Client: The target is the MIP18 family-like domain-containing protein from Halobacteriales.

Target sequence: MNESLDETDVEEAIQNVTHPEIDATLYDLEMINSVSVENDDVEIDVAIPMMGIPPAVKQILRDRLATALEGLVDDPTIEFVQMSDQQRQRFFEMEEENWSGGLEGETSSDSSAPF

Starting nanobody (VHH), numbered sequentially rather than by an antibody scheme: QLQLQESGPGLVKPSETLSLTCTVSGGPVLGLGVRAGWIRQPPGKGLEWIGHIKVWGGTNYEPSLENRVTISVDTSKNQFSLKLSSVTAADTAVYYCARYDEKENVLHRGQGTLVTVSS

A model of the two together, with the target as the first chain:
Amino acid sequence: MNESLDETDVEEAIQNVTHPEIDATLYDLEMINSVSVENDDVEIDVAIPMMGIPPAVKQILRDRLATALEGLVDDPTIEFVQMSDQQRQRFFEMEEENWSGGLEGETSSDSSAPF
Amino acid sequence: QLQLQESGPGLVKPSETLSLTCTVSGGPVLGLGVRAGWIRQPPGKGLEWIGHIKVWGGTNYEPSLENRVTISVDTSKNQFSLKLSSVTAADTAVYYCARYDEKENVLHRGQGTLVTVSS
């Protein structure tokens, strides 16, 4: 029997969800703006640094959050919002420091290929 | 099969902005593990990395060009672009757009387009 769901329950369930390319959680990247629960309806506002990211990439984020919430929430609503300037700065700092899916050679004057 | 094609003016006046577009066909311009960007080869010199953009909007640029370069993407047109401001004769080069997929370890590069900076 599932008791009354609150924001803390949802936050605990998603706290370890990581970014697909950055070795950091969505919380560490300031990508979770808010979690709201009303009558077992869950809405999560996910802040992203650029609103024009491909729909397939947005879907990966939705899928990761939905998977973390299996058994707790059937159909969470995931809304994407634009990061503030401060959030964007933090995001790009973390991306640069914790990149796990990228190539070496970012900003290096010695690196010309492959990219 | 994925293909890249550069387009834009082949002649740019000094102090103006060089602007190129790369159109990607046969696959999406960006995705997870993908970098889209630009390299150039000045006459008689080796290849020079300009920079790239990633799917999350993050950019990395060659430090010597950083103050003059902008790389951007338009996913609805499946294109990405280069703007290099305040050009001089030193910016004359063959410009190539490129797309690297790190998961497949595959680089696709355009044929290149000569841009001459001249009065």

Consultant: All structures and binding outcomes here are computational predictions, and none has been measured.

Client: What does E to W at position 102, in the binder's CDR3 loop, do?

Consultant: The predicted effect is negative. The binder's E102 rests against the target's G101, whereas with tryptophan the binder cannot be placed reliably. The large ring may need more room than this spot offers. The starting sequence remains the working design.

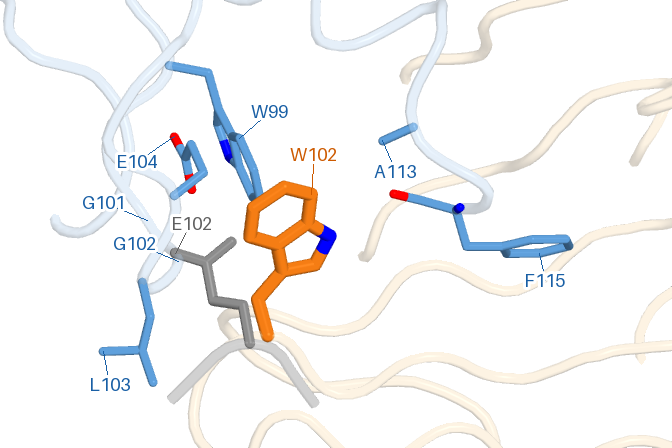
E to W at position 102, with the old side chain gray, the new one orange, and target residues including W99, G101 and L103 blue. Here and below, any dashes link polar atoms that lie close in one sampled model; some don't hold up in repeat predictions, and the text doesn't count them.

Client: And H to Y at position 52, in CDR2?

Consultant: That candidate is about level by the score. Histidine and tyrosine both lie against the target's F115, so one ring seems to substitute for the other without adding anything. H52 stays.

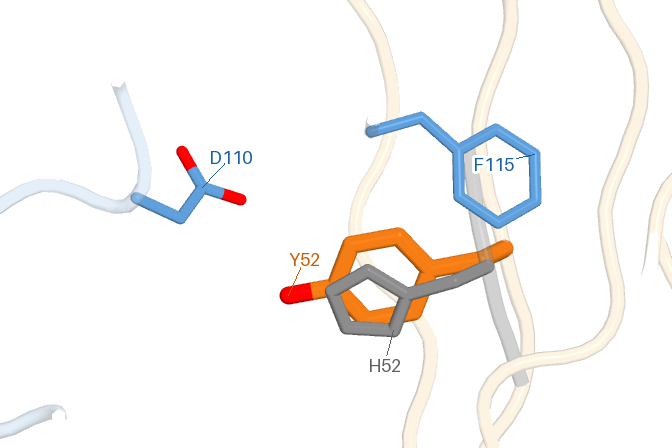
H to Y at position 52, with the target's D110 and F115.

Client: How about G to P at position 58, in the same loop?

Consultant: It is inferior by the score and is not kept. The glycine only grazes the target's F92 and E95, and the proline version has no dependable modelled arrangement. Proline restricts the backbone, which may disturb the shape of the loop.

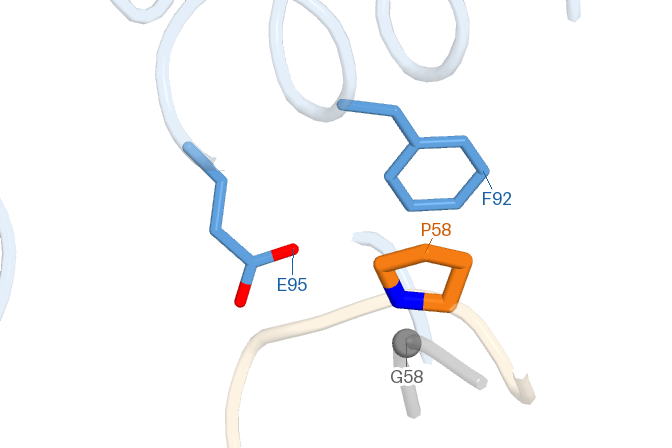
G to P at position 58, beside the target's F92 and E95.

Client: What comes of R to L at position 99, in CDR3?

Consultant: This mutation has a negative predicted effect, so the arginine stays. The binder's R99 hardly reaches the target's F115, and leucine leaves the complex uncertain. So faint a contact does not explain the loss.

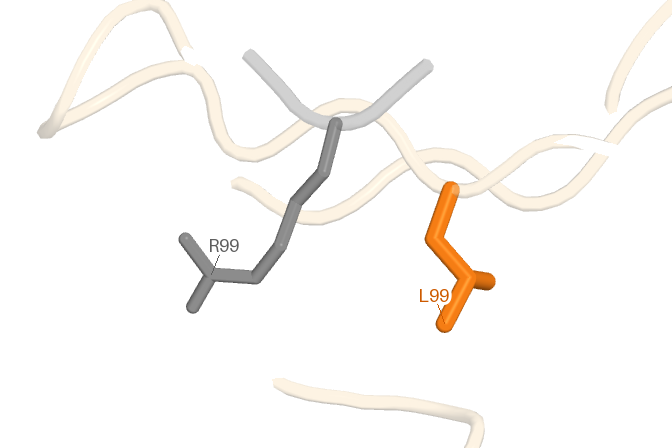
R to L at position 99, with no target residue near enough to be drawn.

Client: What about V to I at position 55, in CDR2?

Consultant: Isoleucine is inferior by the score, and valine is retained. The binder's V55 sits against the target's P54, while the candidate has no trustworthy fit. Both side chains are branched and hydrophobic, so perhaps even one extra carbon crowds the site.

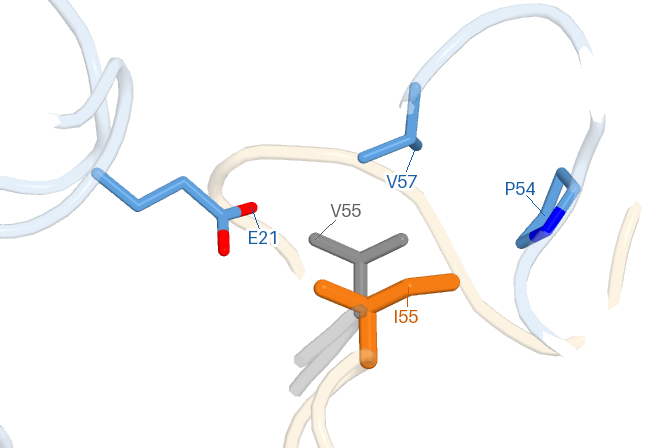
V to I at position 55, with the target's E21, P54 and V57.

Client: How does L to I at position 32, in CDR1, fare?

Consultant: The predicted effect is neutral. Either isomer meets the target's P20, E21, V57 and I60, a largely hydrophobic patch that appears to accept both shapes. The binder's L107 also picks up the target's P114, with no clear benefit. The working design keeps leucine.

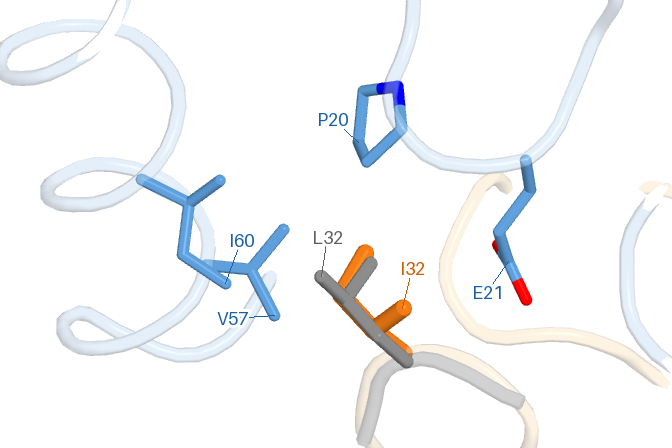
L to I at position 32, among the target's P20, E21, V57 and I60.

Client: And E to L at position 102?

Consultant: By the score it is essentially a tie, so glutamate remains. Leucine trades the contact with the target's G101 for its W99 and L103. The binder's R35, K54 and W56 also gain packing with the target's W99, E95 and I48, respectively. The negative charge looks dispensable here, and added contacts need not mean a better prediction.

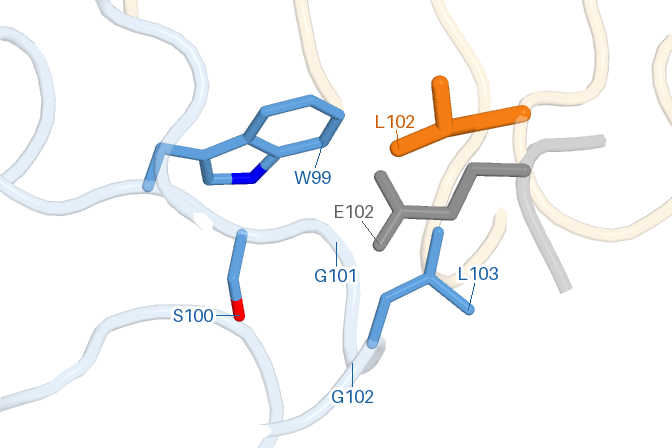
E to L at position 102, with the target's stretch from W99 to L103.

Client: What happens with R to S at position 35, in CDR1?

Consultant: The predicted effect is negative, and the mutation is dropped. Arginine leans on the target's F115 and hydrogen bonds to its backbone. No reliable complex emerges with serine, which is probably too short to do the same.

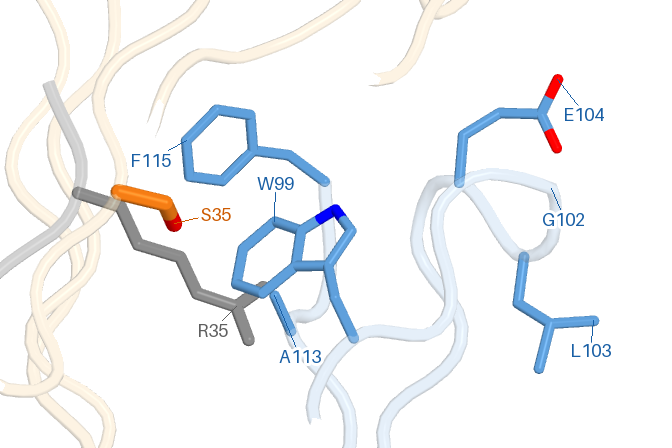
R to S at position 35, with target residues including W99, E104 and F115.

Client: What of G to I at position 57, in CDR2?

Consultant: This candidate is inferior by the score, so glycine stays. It lightly brushes the target's M50 and F92, whereas isoleucine leaves the binder's placement unresolved. The loop may need glycine's small size or its backbone freedom.

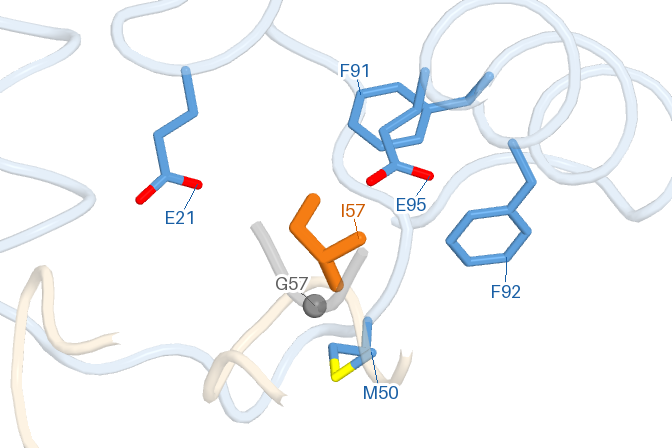
G to I at position 57, with target residues including M50, F91 and F92.

Client: Suppose L to N at position 32 comes together with Y to W at position 61, in CDR2?

Consultant: Together they have a negative predicted effect, and neither is kept. The binder's L32 covers the target patch around P20, V57 and I60, while its Y61 has no consistent partner. The candidate gives no dependable structure. Polar asparagine may suit that patch poorly, but the two mutations cannot be judged separately.

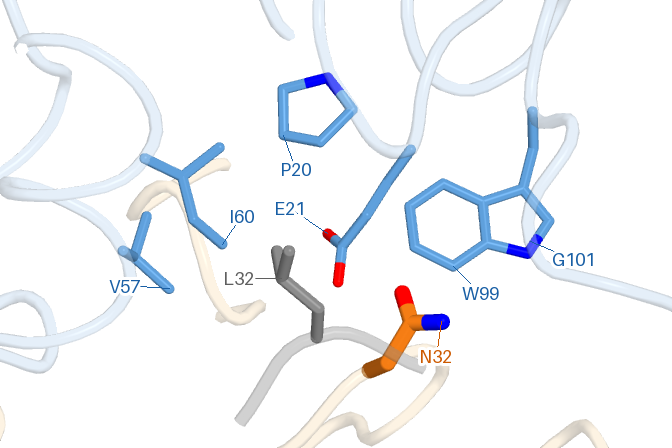
L to N at position 32, with target residues including P20, E21, V57 and I60.

Client: How about N to K at position 60, in CDR2?

Consultant: It is superior by the score and becomes the working design. Asparagine skims the target's E96, lysine holds no steady contact, and the binder's R35 loses both its packing and its hydrogen bond with the target's F115. The contacts do not explain the gain, although a positive charge could suit this acidic neighborhood.

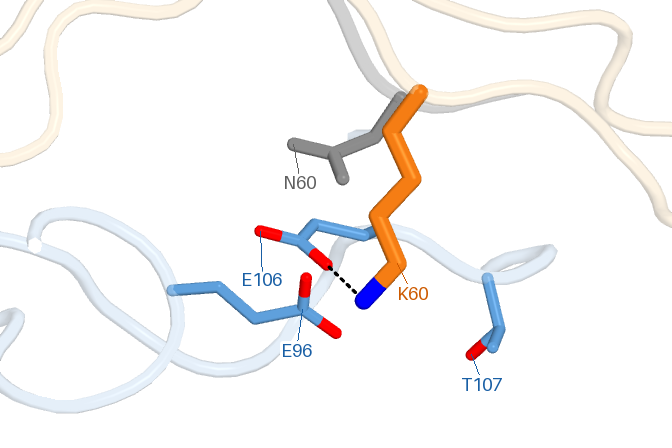
N to K at position 60, with the target's E96, E106 and T107.

Client: What about G to F at position 31, in CDR1, along with G to H at position 58?

Consultant: The predicted effect is positive, and both join K60 in the working design. Each glycine makes only glancing contact. Now the binder's F31 lies against the target's helical A56 and V57, while its H58 meets the target's F92, E95 and E96 and hydrogen bonds to E95. Both plausibly fill unused space, but neither can be credited alone.

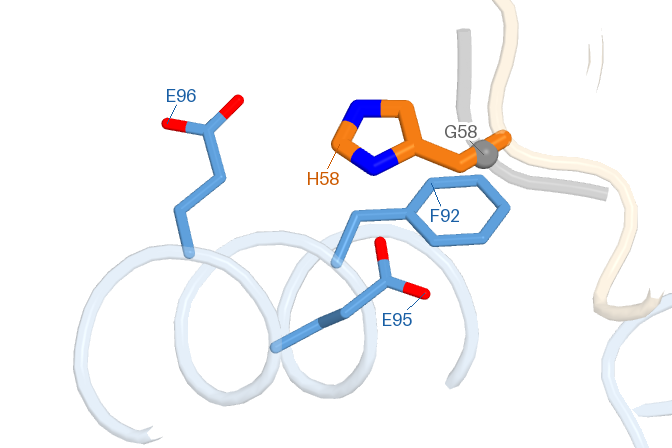
G to H at position 58, with the target's F92, E95 and E96.

Client: And H to Y at position 58?

Consultant: Tyrosine is inferior by the score, so histidine is retained. The new ring still touches the target's F92 and E95, but its hydrogen bond goes to E96 instead of E95. The binder's H52 also loses a hydrogen bond that it makes to the target's F115 backbone in the working design. The smaller histidine may position its polar group better.

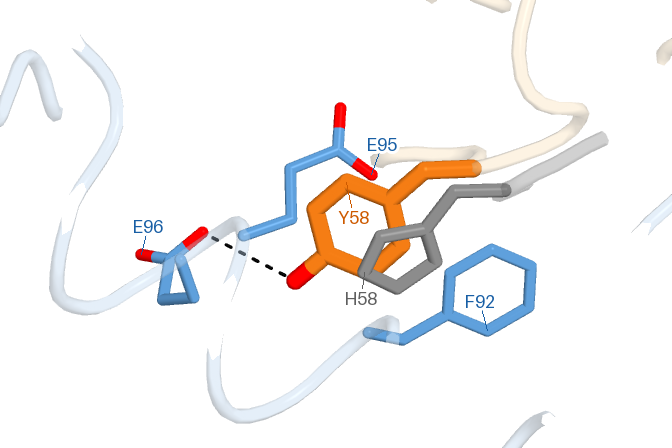
H to Y at position 58, beside the target's F92, E95 and E96.

Client: What does E to A at position 102 do?

Consultant: Its predicted effect is negative, and glutamate stays. In the working design, E102 hydrogen bonds to the target's W99, despite lying near the like charge of the target's E21. Alanine scarcely reaches the target's W99, G101 and L103. The binder's V55 and W56 gain the target's I53 and I48, respectively, while its H58 loses the target's E96. The lost reach may cost more than removing the repulsion returns.

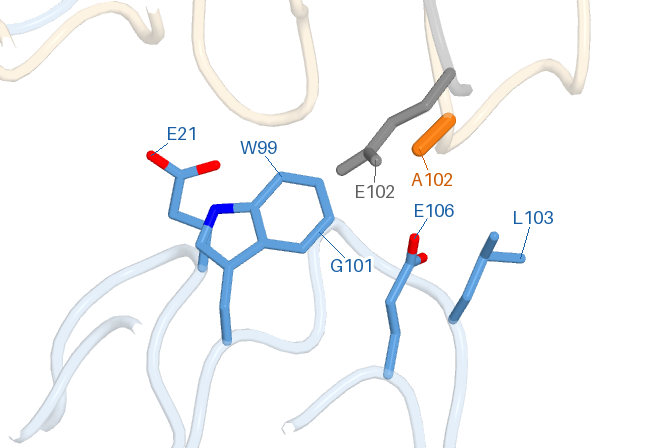
E to A at position 102, with target residues including E21, W99, G101 and L103.

Client: How does V to I at position 55 fare when paired with G to M at position 57?

Consultant: The pair is far inferior by the score and is discarded. The valine contacts the target's P54, and the glycine just grazes its M50 and F92; with both replaced, no credible fit emerges. Crowding would agree with the earlier candidates at both positions, though methionine's own share is unknown.

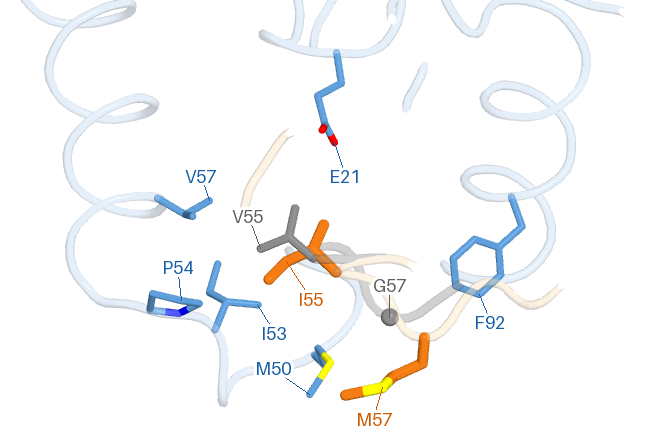
V to I at position 55 and G to M at position 57, with target residues including M50, P54 and F92.

Client: What about K to T at position 54, in CDR2?

Consultant: The predicted effect is positive, and threonine enters the working design. The lysine it replaces forms a salt bridge with the target's D110. Threonine instead nestles against the target's E95 and W99 and hydrogen bonds to E95.

The binder also shifts. Its R35 now meets the target's W99 and hydrogen bonds to the backbone of S100 and G101. In exchange, the binder's H52 loses its bond to the target's F115, and its W56 and H58 lose the target's L61 and E96, respectively. A short polar side chain may allow better seating overall.

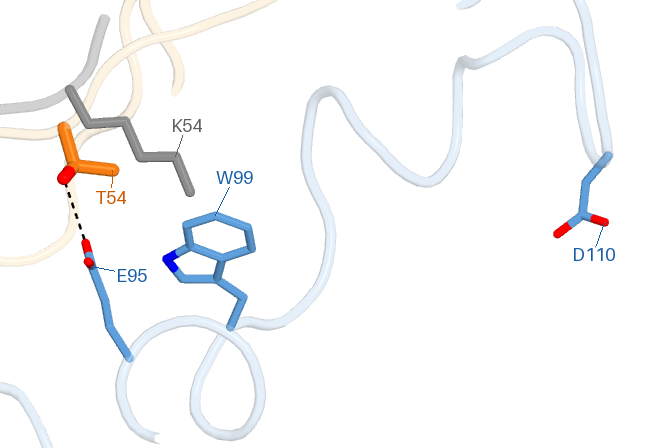
K to T at position 54, with the target's E95, W99 and D110.

Client: And K to V at position 60?

Consultant: By the score, valine is inferior, so lysine stays. In the current arrangement, K60 lies along the target's E96 and W99 and forms a salt bridge with E96, while valine finds no lasting partner. The binder's R35 also loses its bond to the target's S100, and its W56 and Y100 lose the target's E95 and G102, respectively. Length and positive charge probably both help.

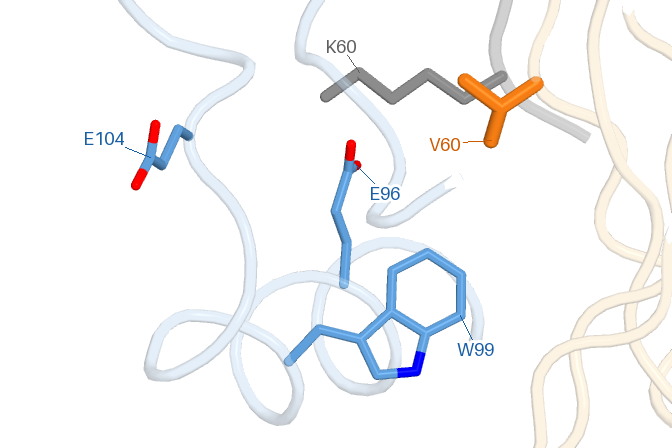
K to V at position 60, with the target's E96, W99 and E104.

Client: What happens with E to G at position 102?

Consultant: The predicted effect is strongly negative, and the mutation is not kept. Glutamate now only skirts the target's N98, W99 and S100, yet glycine leaves no reliable placement. Those light contacts do not account for so large a drop; glycine may make CDR3 too flexible.

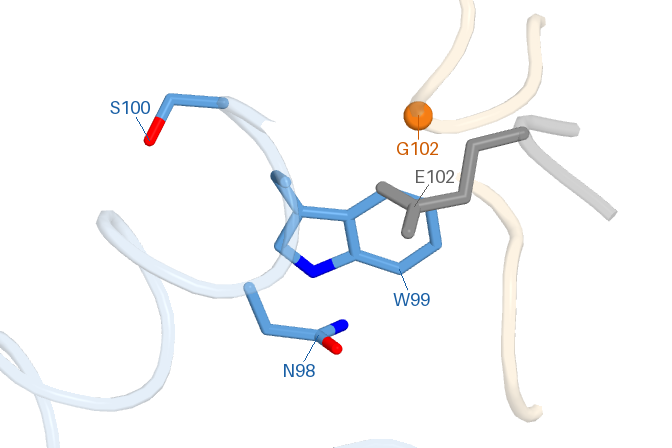
E to G at position 102, with the target's N98, W99 and S100.

Client: Which design is best overall?

Consultant: The one carrying G to F at position 31, K to T at position 54, G to H at position 58 and N to K at position 60. It is far superior to the start by the score, and its interface is predicted with confidence.

Final sequence: QLQLQESGPGLVKPSETLSLTCTVSGGPVLFLGVRAGWIRQPPGKGLEWIGHITVWGHTKYEPSLENRVTISVDTSKNQFSLKLSSVTAADTAVYYCARYDEKENVLHRGQGTLVTVSS

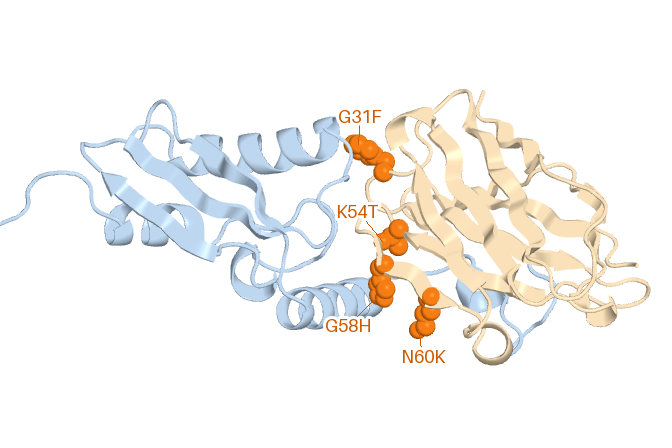
The whole final complex, with the target pale blue, the binder pale orange and the side chains that differ from the start as orange spheres.

Client: So what does this target want from a binder?

Consultant: The predictions favor hydrophobic cover for the target's P20, P54, A56, V57 and I60, supplied by the binder's F31, V55 and L32, where isoleucine does about as well. The binder's W56, never varied, spans the target's H19, P49, I53, V57, F91 and E95. Both it and the binder's G33 backbone hydrogen bond to the target's E21.

Along the target's F92 to G102, they favor side chains that combine packing with polar bonds: a short threonine at binder position 54 and histidine at 58 for the target's E95, lysine at 60 for its E96, and arginine at 35 for its loop backbone. The binder's H52 and Y100 add ring contacts nearby, while its I39, A98 and L107 meet the target's F115.

At binder position 102, they favor a medium side chain, glutamate or leucine, over tryptophan, alanine or glycine. They disfavor isoleucine at 55, bulk in place of glycine at 57, proline or tyrosine at 58, valine at 60, serine at 35 and leucine at 99.